# Fitting a nanobody to an ArsR family regulator

How does a binder grip a surface where flexible, charged arginines lie beside small hydrophobic patches and exposed backbone? It must cover the nonpolar parts while giving polar groups partners to replace the water they lose. That is the problem at this largely helical site on an ArsR family transcriptional regulator from Ferroglobus.

Target sequence: MLALEKCEPLKIVSRKGVYEILQAMKYEGKKFSELMFITKLNPGILDRHLKALMKSKLVEKDGGIYRLTEKGKKAVELLEQLVKALN

Starting nanobody: QVQLQESGGGLVQAGGSLRLSCAVSGSGFSIDSMDWYRQAPGKQRELVASLLSDGGTYYADSVKGRFTITRDNAKNTVYLQMNSLKPEDTAVYYCHAVVTYRGNPLDYDEYWGQGTQVTVSS

The two are predicted to dock like this:
């Protein structure tokens, strides 16, 4: 198994729409409905991704608000640099 | 292999009701969520209603209070009860499913039915 395949959070962030979910929370937490509007994702897919991101400790939920953890904030910064470098 | 088959469309007068059905066939997967989308001529496909695995529901504002999504797990069938129909509800309605595979929340696929026409006359 390749090193990237062993990194479960990296596999999660590579799924369609997940980068956009993380980006939507870059500066502040968001409600589920706000994330639906911003990402245009199907509610079931959004819910699955949020649950996977919380399990990987990139996202946390407090009082109906989803927000990036410190790990999630670092992941977004690194992903942005990677996306810029590869374009 | 997953196949979705819609039924129940047709022509109905404004104020009337229709019930759409979507039967899911195949094996080797679990149905995570089921949804109805619609597409009117010249418009993009839009989400109408969603039923999540935990029983949560979501409805487009334009149909809230008039449409109800339900599921019969024994039959692997989702329904859309459409009441108080309006001419602006005229569209092709598509069944959509998100399916998952054992033990991996990252592994999902989306499947679409072929669509069923709903026409609401004034």
């Amino acid at each position: 198994m390749l090193a990237l395949e062993k990194c479960e959070p990296l596999k999660i962030v590579s799924r369609k729409g997940v980068y956009e979910i993380l980006q939507a929370m870059k500066y502040e937490g968001k409600k589920f409905s706000e994330l639906m509007f911003i990402t245009k994702l199907n509610p079931g897919i959004l819910d699955r991704h949020l649950k996977a991101l919380m399990k990987s400790k990139l996202v946390e939920k407090d009082g109906g608000i989803y927000r990036l953890t410190e790990k999630g904030k670092k992941a977004v910064e690194l992903l942005e640099q990677l996306v810029k470098a590869l374009n | 292999q997953v196949q979705l088959q819609e039924s129940g469309g047709g022509l109905v007068q404004a104020g009337g009701s229709l019930r759409l059905s979507c039967a899911v066939s195949g094996s080797g997967f679990s149905i995570d969520s089921m949804d109805w989308y619609r597409q009117a001529p010249g418009k993009q496909r839009e989400l109408v209603a969603s039923l999540l695995s935990d029983g949560g529901t979501y409805y487009a504002d334009s149909v809230k209070g008039r449409f109800t999504i339900t599921r019969d797990n024994a039959k692997n069938t989702v329904y859309l009860q459409m009441n108080s129909l309006k001419p602006e509800d005229t569209a092709v309605y598509y069944c959509h499913a998100v399916v998952t595979y054992r033990g991996n929340p990252l592994d999902y696929d989306e499947y679409w039915g072929q669509g069923t026409q709903v026409t609401v006359s004034s």

Every structure and outcome here is an in silico prediction, based on how a model rates the interface rather than on measurement. Numbering is sequential along each chain, not by an antibody scheme. Each trial alters the template, the best design so far, and is compared with it.

## Serine in place of Asp32, tyrosine in place of Thr100, leucine in place of Arg102

The binder's Asp32, in CDR1, forms a salt bridge with the target's Arg48. In CDR3, Thr100 rests against that arginine and Arg102 has no steady partner. What does replacing all three do?

The variant ranks better and becomes the template. Ser32 hydrogen-bonds to the backbone of the target's Gly44, both Ser32 and Tyr100 lie against Arg48, and Leu102 makes no lasting contact. A backbone bond and an aromatic face may suit this spot better than an exposed charge pair.

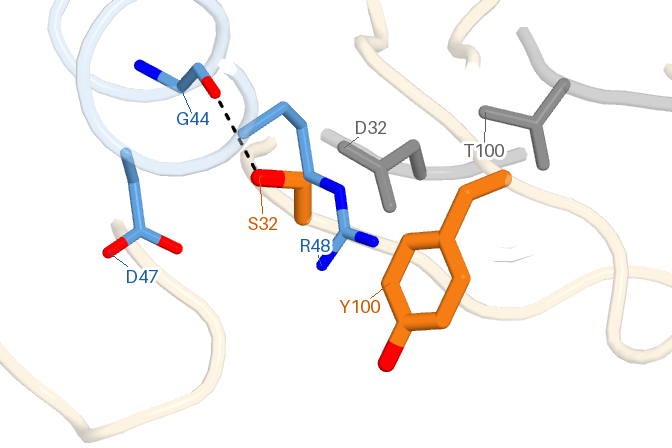
Serine in place of Asp32 and tyrosine in place of Thr100, with old side chains gray, new ones orange and the target's Gly44, Asp47 and Arg48 blue. In every panel, a dashed line is a polar contact in that particular model; a bond that most other predictions lack is treated as absent in the text.

## Histidine in place of Tyr58, phenylalanine in place of Tyr100 and Pro105

What follows from changing CDR2's Tyr58, which covers the target's Phe32, Met36 and Pro43, along with two CDR3 residues that meet its Arg48?

This design underperforms badly in silico. Both phenylalanines touch Arg48, but His58 misses Met36 and the binder's Ser32 loses its hydrogen bond. Either loss could contribute.

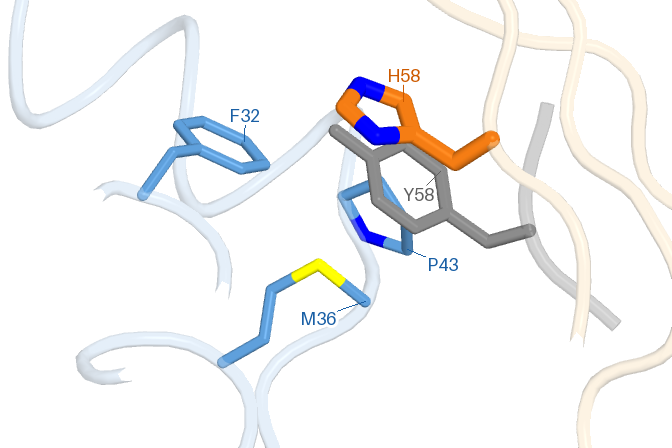
Histidine in place of Tyr58, beside the target's Phe32, Met36 and Pro43.

## Methionine in place of Ser50, arginine in place of Tyr58, proline in place of Leu106

CDR2's Ser50 and Tyr58 touch the target's Pro43, while CDR3's Leu106 meets its Ala52 and Lys55 and makes a backbone hydrogen bond with its Arg15. How do their replacements fare?

They rank far worse, and the model cannot place the binder reliably. Long side chains may crowd Pro43, or proline may distort the loop.

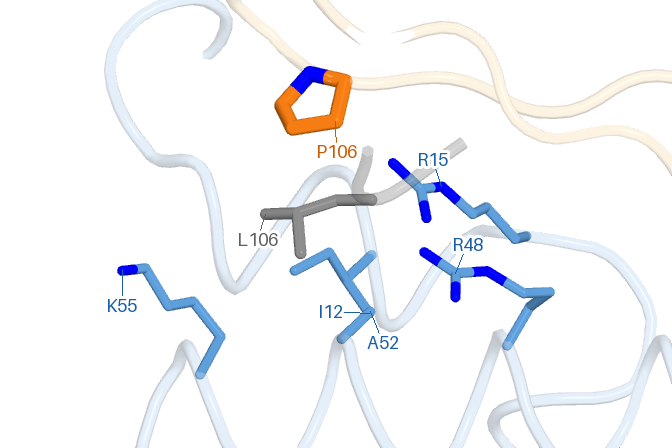
Proline in place of Leu106, overlaid on the template's pose near the target's Arg15, Ala52 and Lys55.

## Threonine in place of Tyr100, proline in place of Tyr108

Both CDR3 tyrosines touch the target's Arg48, and Tyr108 also covers its Ile45 and His49. What happens without these rings?

The design ranks far worse and the binder shifts. Thr100 only grazes Arg48, while Pro108 finds no steady partner. Lost aromatic surface and a constrained backbone are both plausible causes.

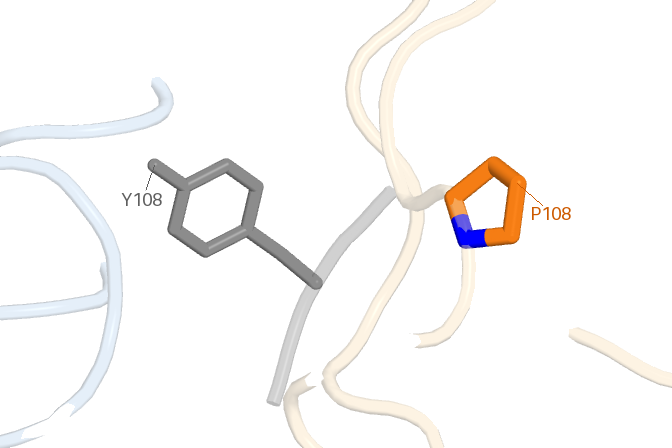
Proline in place of Tyr108, with the template overlaid on the variant's pose.

## Methionine in place of Ser33, asparagine in place of Pro105, lysine in place of Leu106

CDR1's Ser33 skims the target's Asn42 and Gly44, and CDR3's Pro105 and Leu106 make backbone hydrogen bonds with its Arg48 and Arg15. What comes of exchanging them?

The variant underperforms by a wide margin, with no dependable binding geometry. Methionine may be too bulky here, and lysine adds positive charge near the target's Arg15 and Lys55.

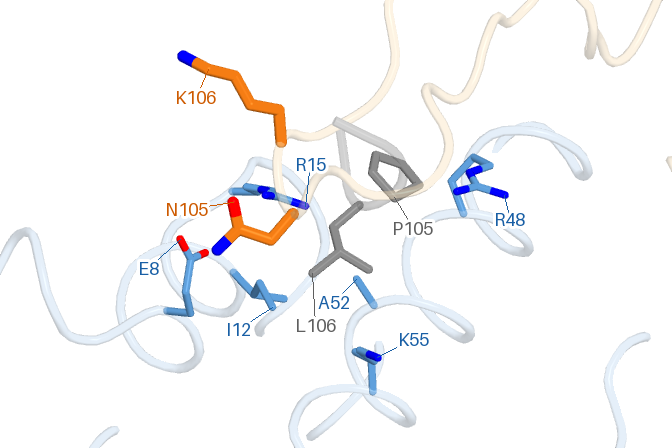
Lysine in place of Leu106 and asparagine in place of Pro105, overlaid on the template's pose near the target's Arg15, Arg48 and Lys55.

## Serine in place of Leu106, tyrosine in place of Asp107

The binder's Leu106 leans on the target's Ala52 and Lys55, and its neighbor Asp107 pairs with the target's Arg15. How does CDR3 respond to their replacement?

It yields a design that outperforms the template, and both substitutions carry forward. Ser106 keeps the backbone bond with Arg15, Tyr107 just brushes that arginine, and the binder's Ser32 settles against the target's Gly44. The leucine packing and salt bridge appear dispensable, though the contacts do not clearly explain the gain.

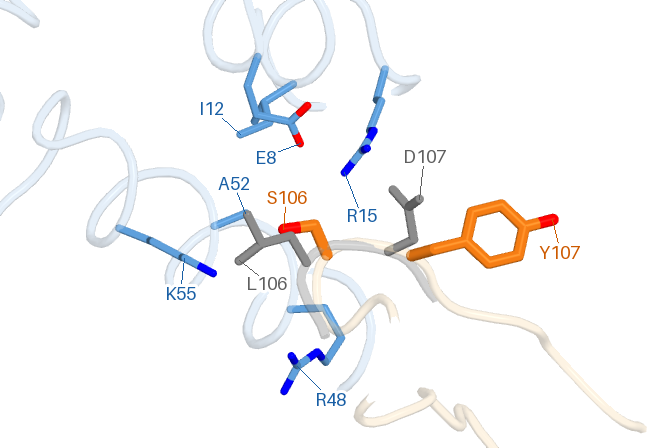
Serine in place of Leu106 and tyrosine in place of Asp107, near the target's Arg15, Ala52 and Lys55.

## Isoleucine in place of Leu52, tryptophan in place of Tyr100

CDR2's Leu52 touches the target's Phe32 and Pro43, and CDR3's Tyr100 its Arg48. What do chemically similar residues do here?

They rank worse. Trp100 still meets Arg48, Ile52 additionally reaches the target's Asp47, and the binder's Ser32 loses its packing against Gly44. The altered shapes may disturb a close fit.

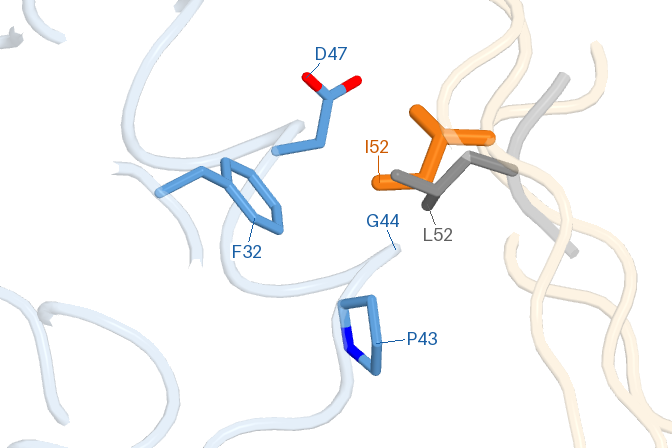
Isoleucine in place of Leu52, beside the target's Phe32, Pro43 and Asp47.

## Asparagine in place of Ser33, phenylalanine in place of Tyr108

What if the binder's Ser33, lightly touching the target's Asn42 and Gly44, grows, while Tyr108, against the target's Ile45, Arg48 and His49, sheds its hydroxyl?

The result ranks far worse. Phe108 retains the ring's contacts and adds the target's Arg15. Asn33 bonds to Asn42 and presses on Gly44, possibly displacing the binder's Ser32, which loses its hold there.

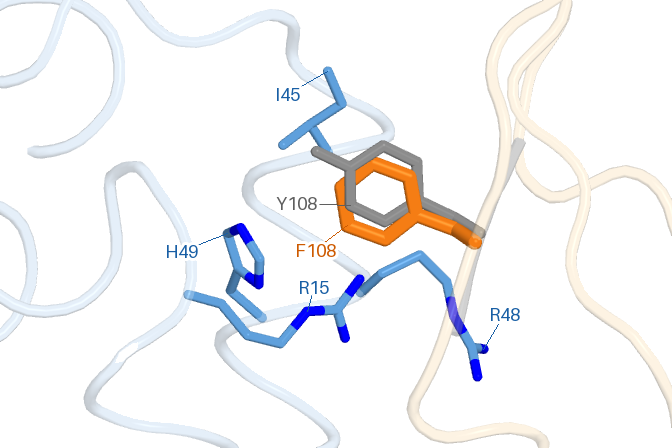
Phenylalanine in place of Tyr108, among the target's Arg15, Ile45, Arg48 and His49.

## Asparagine in place of Ser33, serine in place of Asp35, leucine in place of Tyr108

CDR1's Asp35 hydrogen-bonds to the target's Asn42. What happens when it changes along with the same two positions?

This combination underperforms heavily, and its placement is too uncertain to read contacts from. Serine may be too short to reach Asn42, but the three effects cannot be separated.

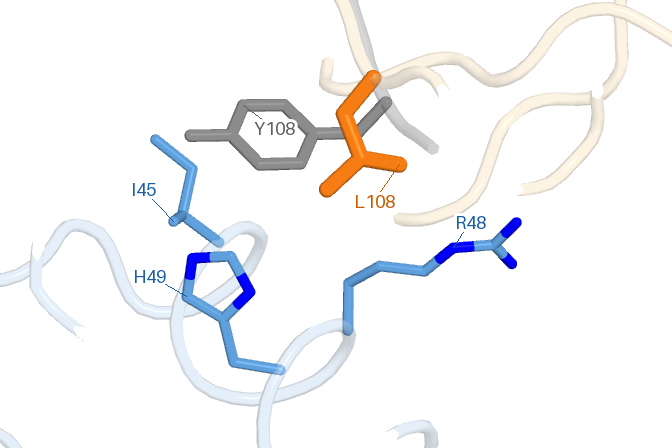
Leucine in place of Tyr108, with the target's Ile45, Arg48 and His49.

## Phenylalanine in place of Tyr58, serine in place of Gly103

The binder's Tyr58 now rests on the target's Met36 and Pro43, while CDR3's Gly103 has no stable contact. What do these modest substitutions bring?

They outperform the template in silico and are kept. Phe58 touches the same two residues, and Ser103 gains no steady partner. A purely nonpolar ring may suit this patch, or serine may stiffen the loop; the contacts cannot say.

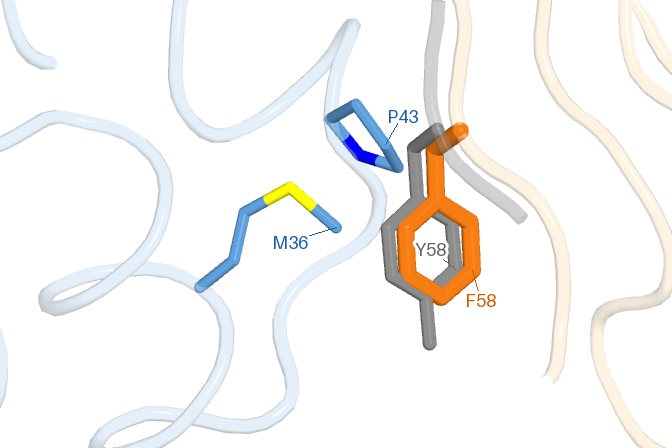
Phenylalanine in place of Tyr58, beside the target's Met36 and Pro43.

## Threonine in place of Asp35, tyrosine in place of Ser50

How does the binder fare when Asp35, bonded to the target's Asn42, shortens, and Ser50, against the target's Pro43, becomes aromatic?

It ranks far worse. Thr35 lacks the Asn42 bond, and Tyr50 spreads over the target's Phe32, Met36 and Pro43. The binder's Phe58 leaves Met36 and its Ser32 leaves Gly44, so the added ring seems to compete with existing contacts.

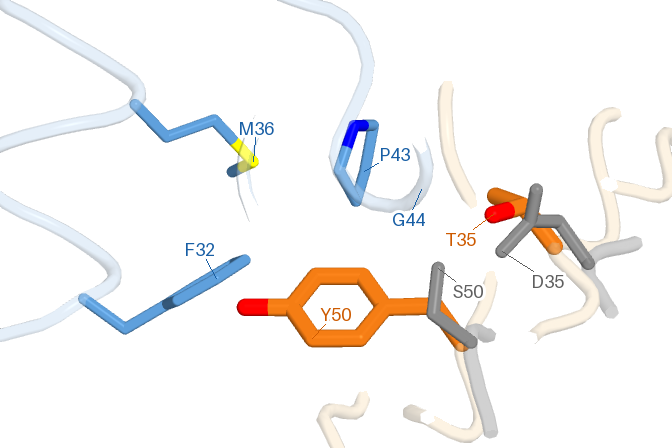
Tyrosine in place of Ser50 and threonine in place of Asp35, with the template overlaid on the new pose near the target's Phe32, Met36 and Pro43.

## Leucine in place of Asp35, tryptophan in place of Tyr107

The binder's Asp35 bonds to the target's Asn42, and Tyr107 now lies against the target's Arg15. What do more hydrophobic residues do?

They underperform severely, leaving no trustworthy model of the complex. Leucine's side chain cannot hydrogen-bond, which probably deprives Asn42 of a partner.

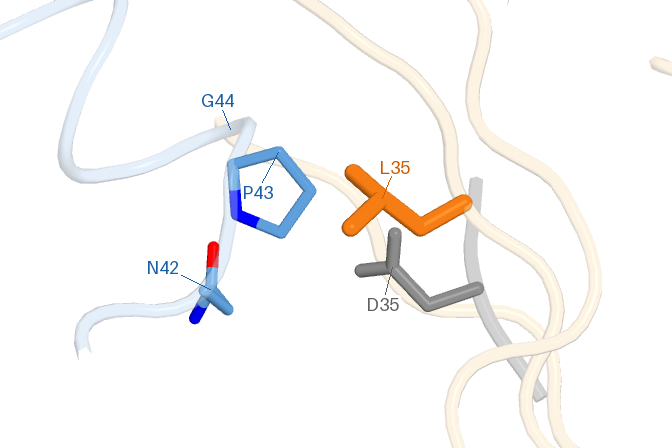
Leucine in place of Asp35, with the target's Asn42, Pro43 and Gly44.

## Glycine in place of Ser32, asparagine in place of Asp35, phenylalanine in place of Tyr108

These binder positions meet the target at Gly44, at Asn42 and around Ile45, respectively. What does removing two hydroxyls and a charge do?

The variant ranks worse. Asn35 preserves the Asn42 bond and Phe108 the ring's contacts, but Gly32 loses steady touch with the target. That makes the missing serine a likely, though unisolated, cause.

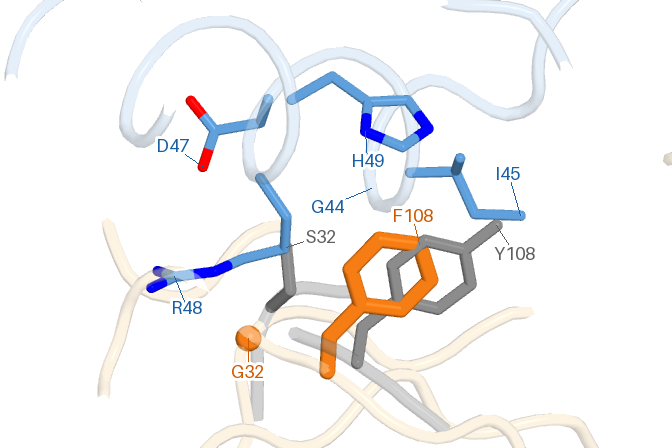
Phenylalanine in place of Tyr108 and glycine in place of Ser32, near the target's Gly44, Ile45, Arg48 and His49.

## Aspartate in place of Ser32, tryptophan in place of Tyr107, glutamine in place of Tyr108

The binder's Ser32 holds the target's Gly44, while the two tyrosines span the target's Arg15, Ile45, Arg48 and His49. Where does this trio of substitutions rank?

It ranks far worse than the template. Asp32 regains its salt bridge with Arg48 but lacks the Gly44 bond, Trp107 has no consistent contact, and Gln108 misses His49. The charge pair apparently cannot offset these losses.

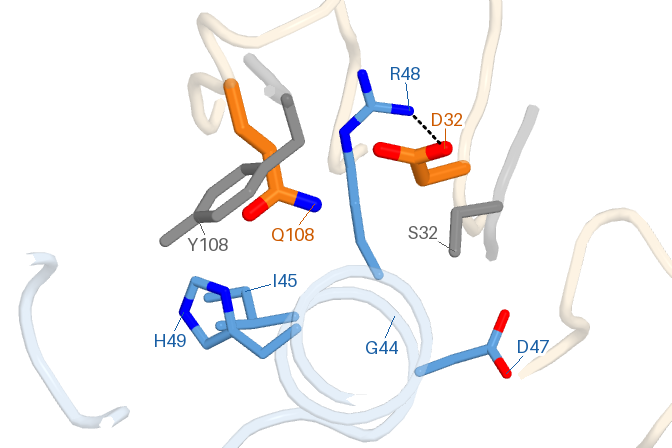
Glutamine in place of Tyr108 and aspartate in place of Ser32, near the target's Gly44, Ile45, Arg48 and His49.

## Asparagine in place of Ser33, valine in place of Ser106

The binder's Ser33 now hydrogen-bonds to the target's Asn42, and Ser106 has a backbone bond with the target's Arg15. What happens when both grow?

The design underperforms by a large margin. Val106 keeps its bond and adds packing against Arg15. Asn33 bonds to the backbone of the target's Gly44 while the binder's Ser32 loses its contacts, again suggesting competition between these neighbors.

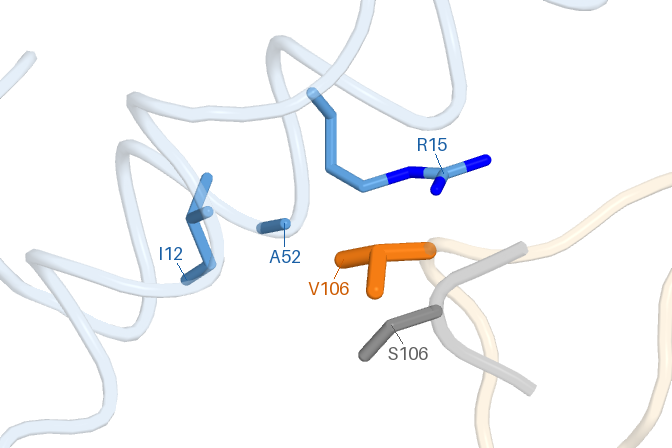
Valine in place of Ser106, with the template overlaid on the new pose near the target's Ile12, Arg15 and Ala52.

## Glutamine in place of Pro105, tryptophan in place of Tyr108

Both CDR3 residues engage the target's Arg48, proline by a backbone bond and tyrosine by packing. What do a freer backbone and a larger ring offer?

Together they rank worse. Both positions keep their contacts, but the binder's Glu110 leaves the target's Ile45. Tryptophan may crowd it, or the loop may miss proline's rigidity.

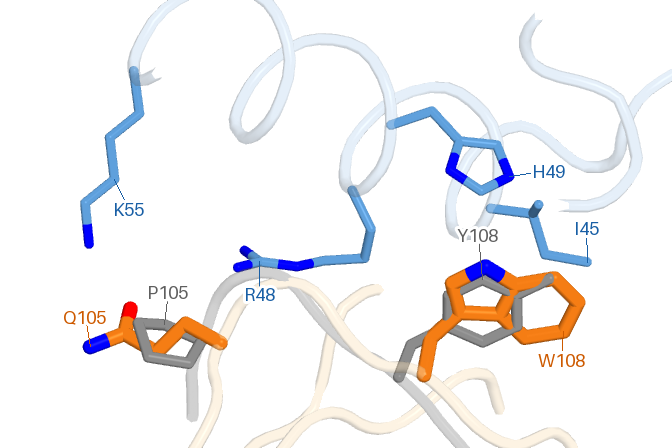
Tryptophan in place of Tyr108 and glutamine in place of Pro105, near the target's Ile45, Arg48 and His49.

## Aspartate in place of Ser32, threonine in place of Tyr100

What if the binder's Ser32 and Tyr100, which together cover the target's Gly44 and Arg48, revert to their starting residues?

The reversion ranks far worse. Asp32 forms a salt bridge and Thr100 a hydrogen bond with Arg48, but the Gly44 bond and aromatic packing disappear. Since the binder's Leu102 stays, the serine and tyrosine appear valuable as a pair, though their shares are unknown.

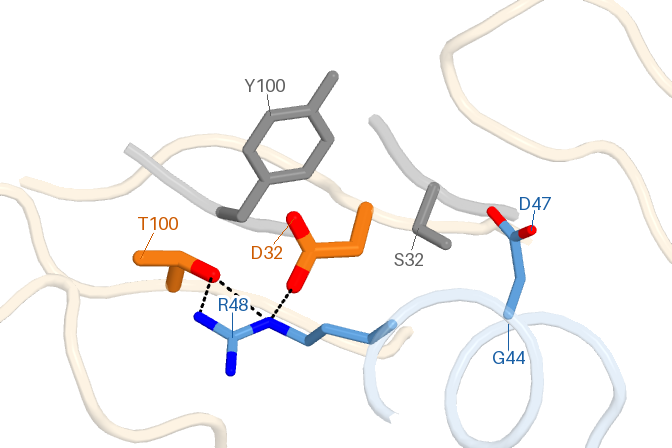
Aspartate in place of Ser32 and threonine in place of Tyr100, near the target's Gly44, Asp47 and Arg48.

## The resulting nanobody and what the target favors

The best design comes from the tenth trial and ranks far better than the start. It carries Ser32, Phe58, Tyr100, Leu102, Ser103, Ser106 and Tyr107.

Final sequence: QVQLQESGGGLVQAGGSLRLSCAVSGSGFSISSMDWYRQAPGKQRELVASLLSDGGTFYADSVKGRFTITRDNAKNTVYLQMNSLKPEDTAVYYCHAVVYYLSNPSYYDEYWGQGTQVTVSS

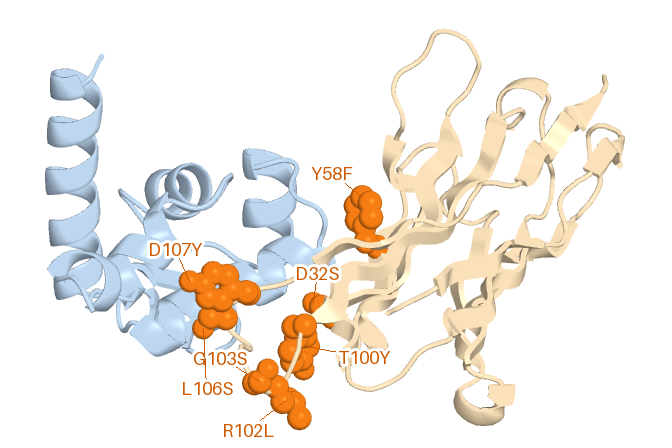
The whole final complex, with the target pale blue, the binder pale orange and side chains that differ from the start as orange spheres.

What does this target want from a binder? The predictions favor compact polar residues in CDR1: Ser32 bonded to the backbone of the target's Gly44, and Ser33 and Asp35 joining framework Tyr37 around the target's Asn42. In CDR2, they favor a small Ser50 beside nonpolar Leu52 and Phe58, covering the target's Phe32, Met36 and Pro43. In CDR3, they favor tyrosines at 100, 107 and 108 against the target's Arg15, Ile45, Arg48 and His49, with backbone bonds from binder positions 105 and 106 to the two arginines.

Because substitutions come in groups, the cautions apply to combinations. The predictions disfavor designs that enlarge binder positions 33 or 50, replace Asp35 or Tyr108, or put proline at 106 or 108. They also disfavor trading the bond to the target's Gly44, and the aromatic packing beside it, for a salt bridge with Arg48.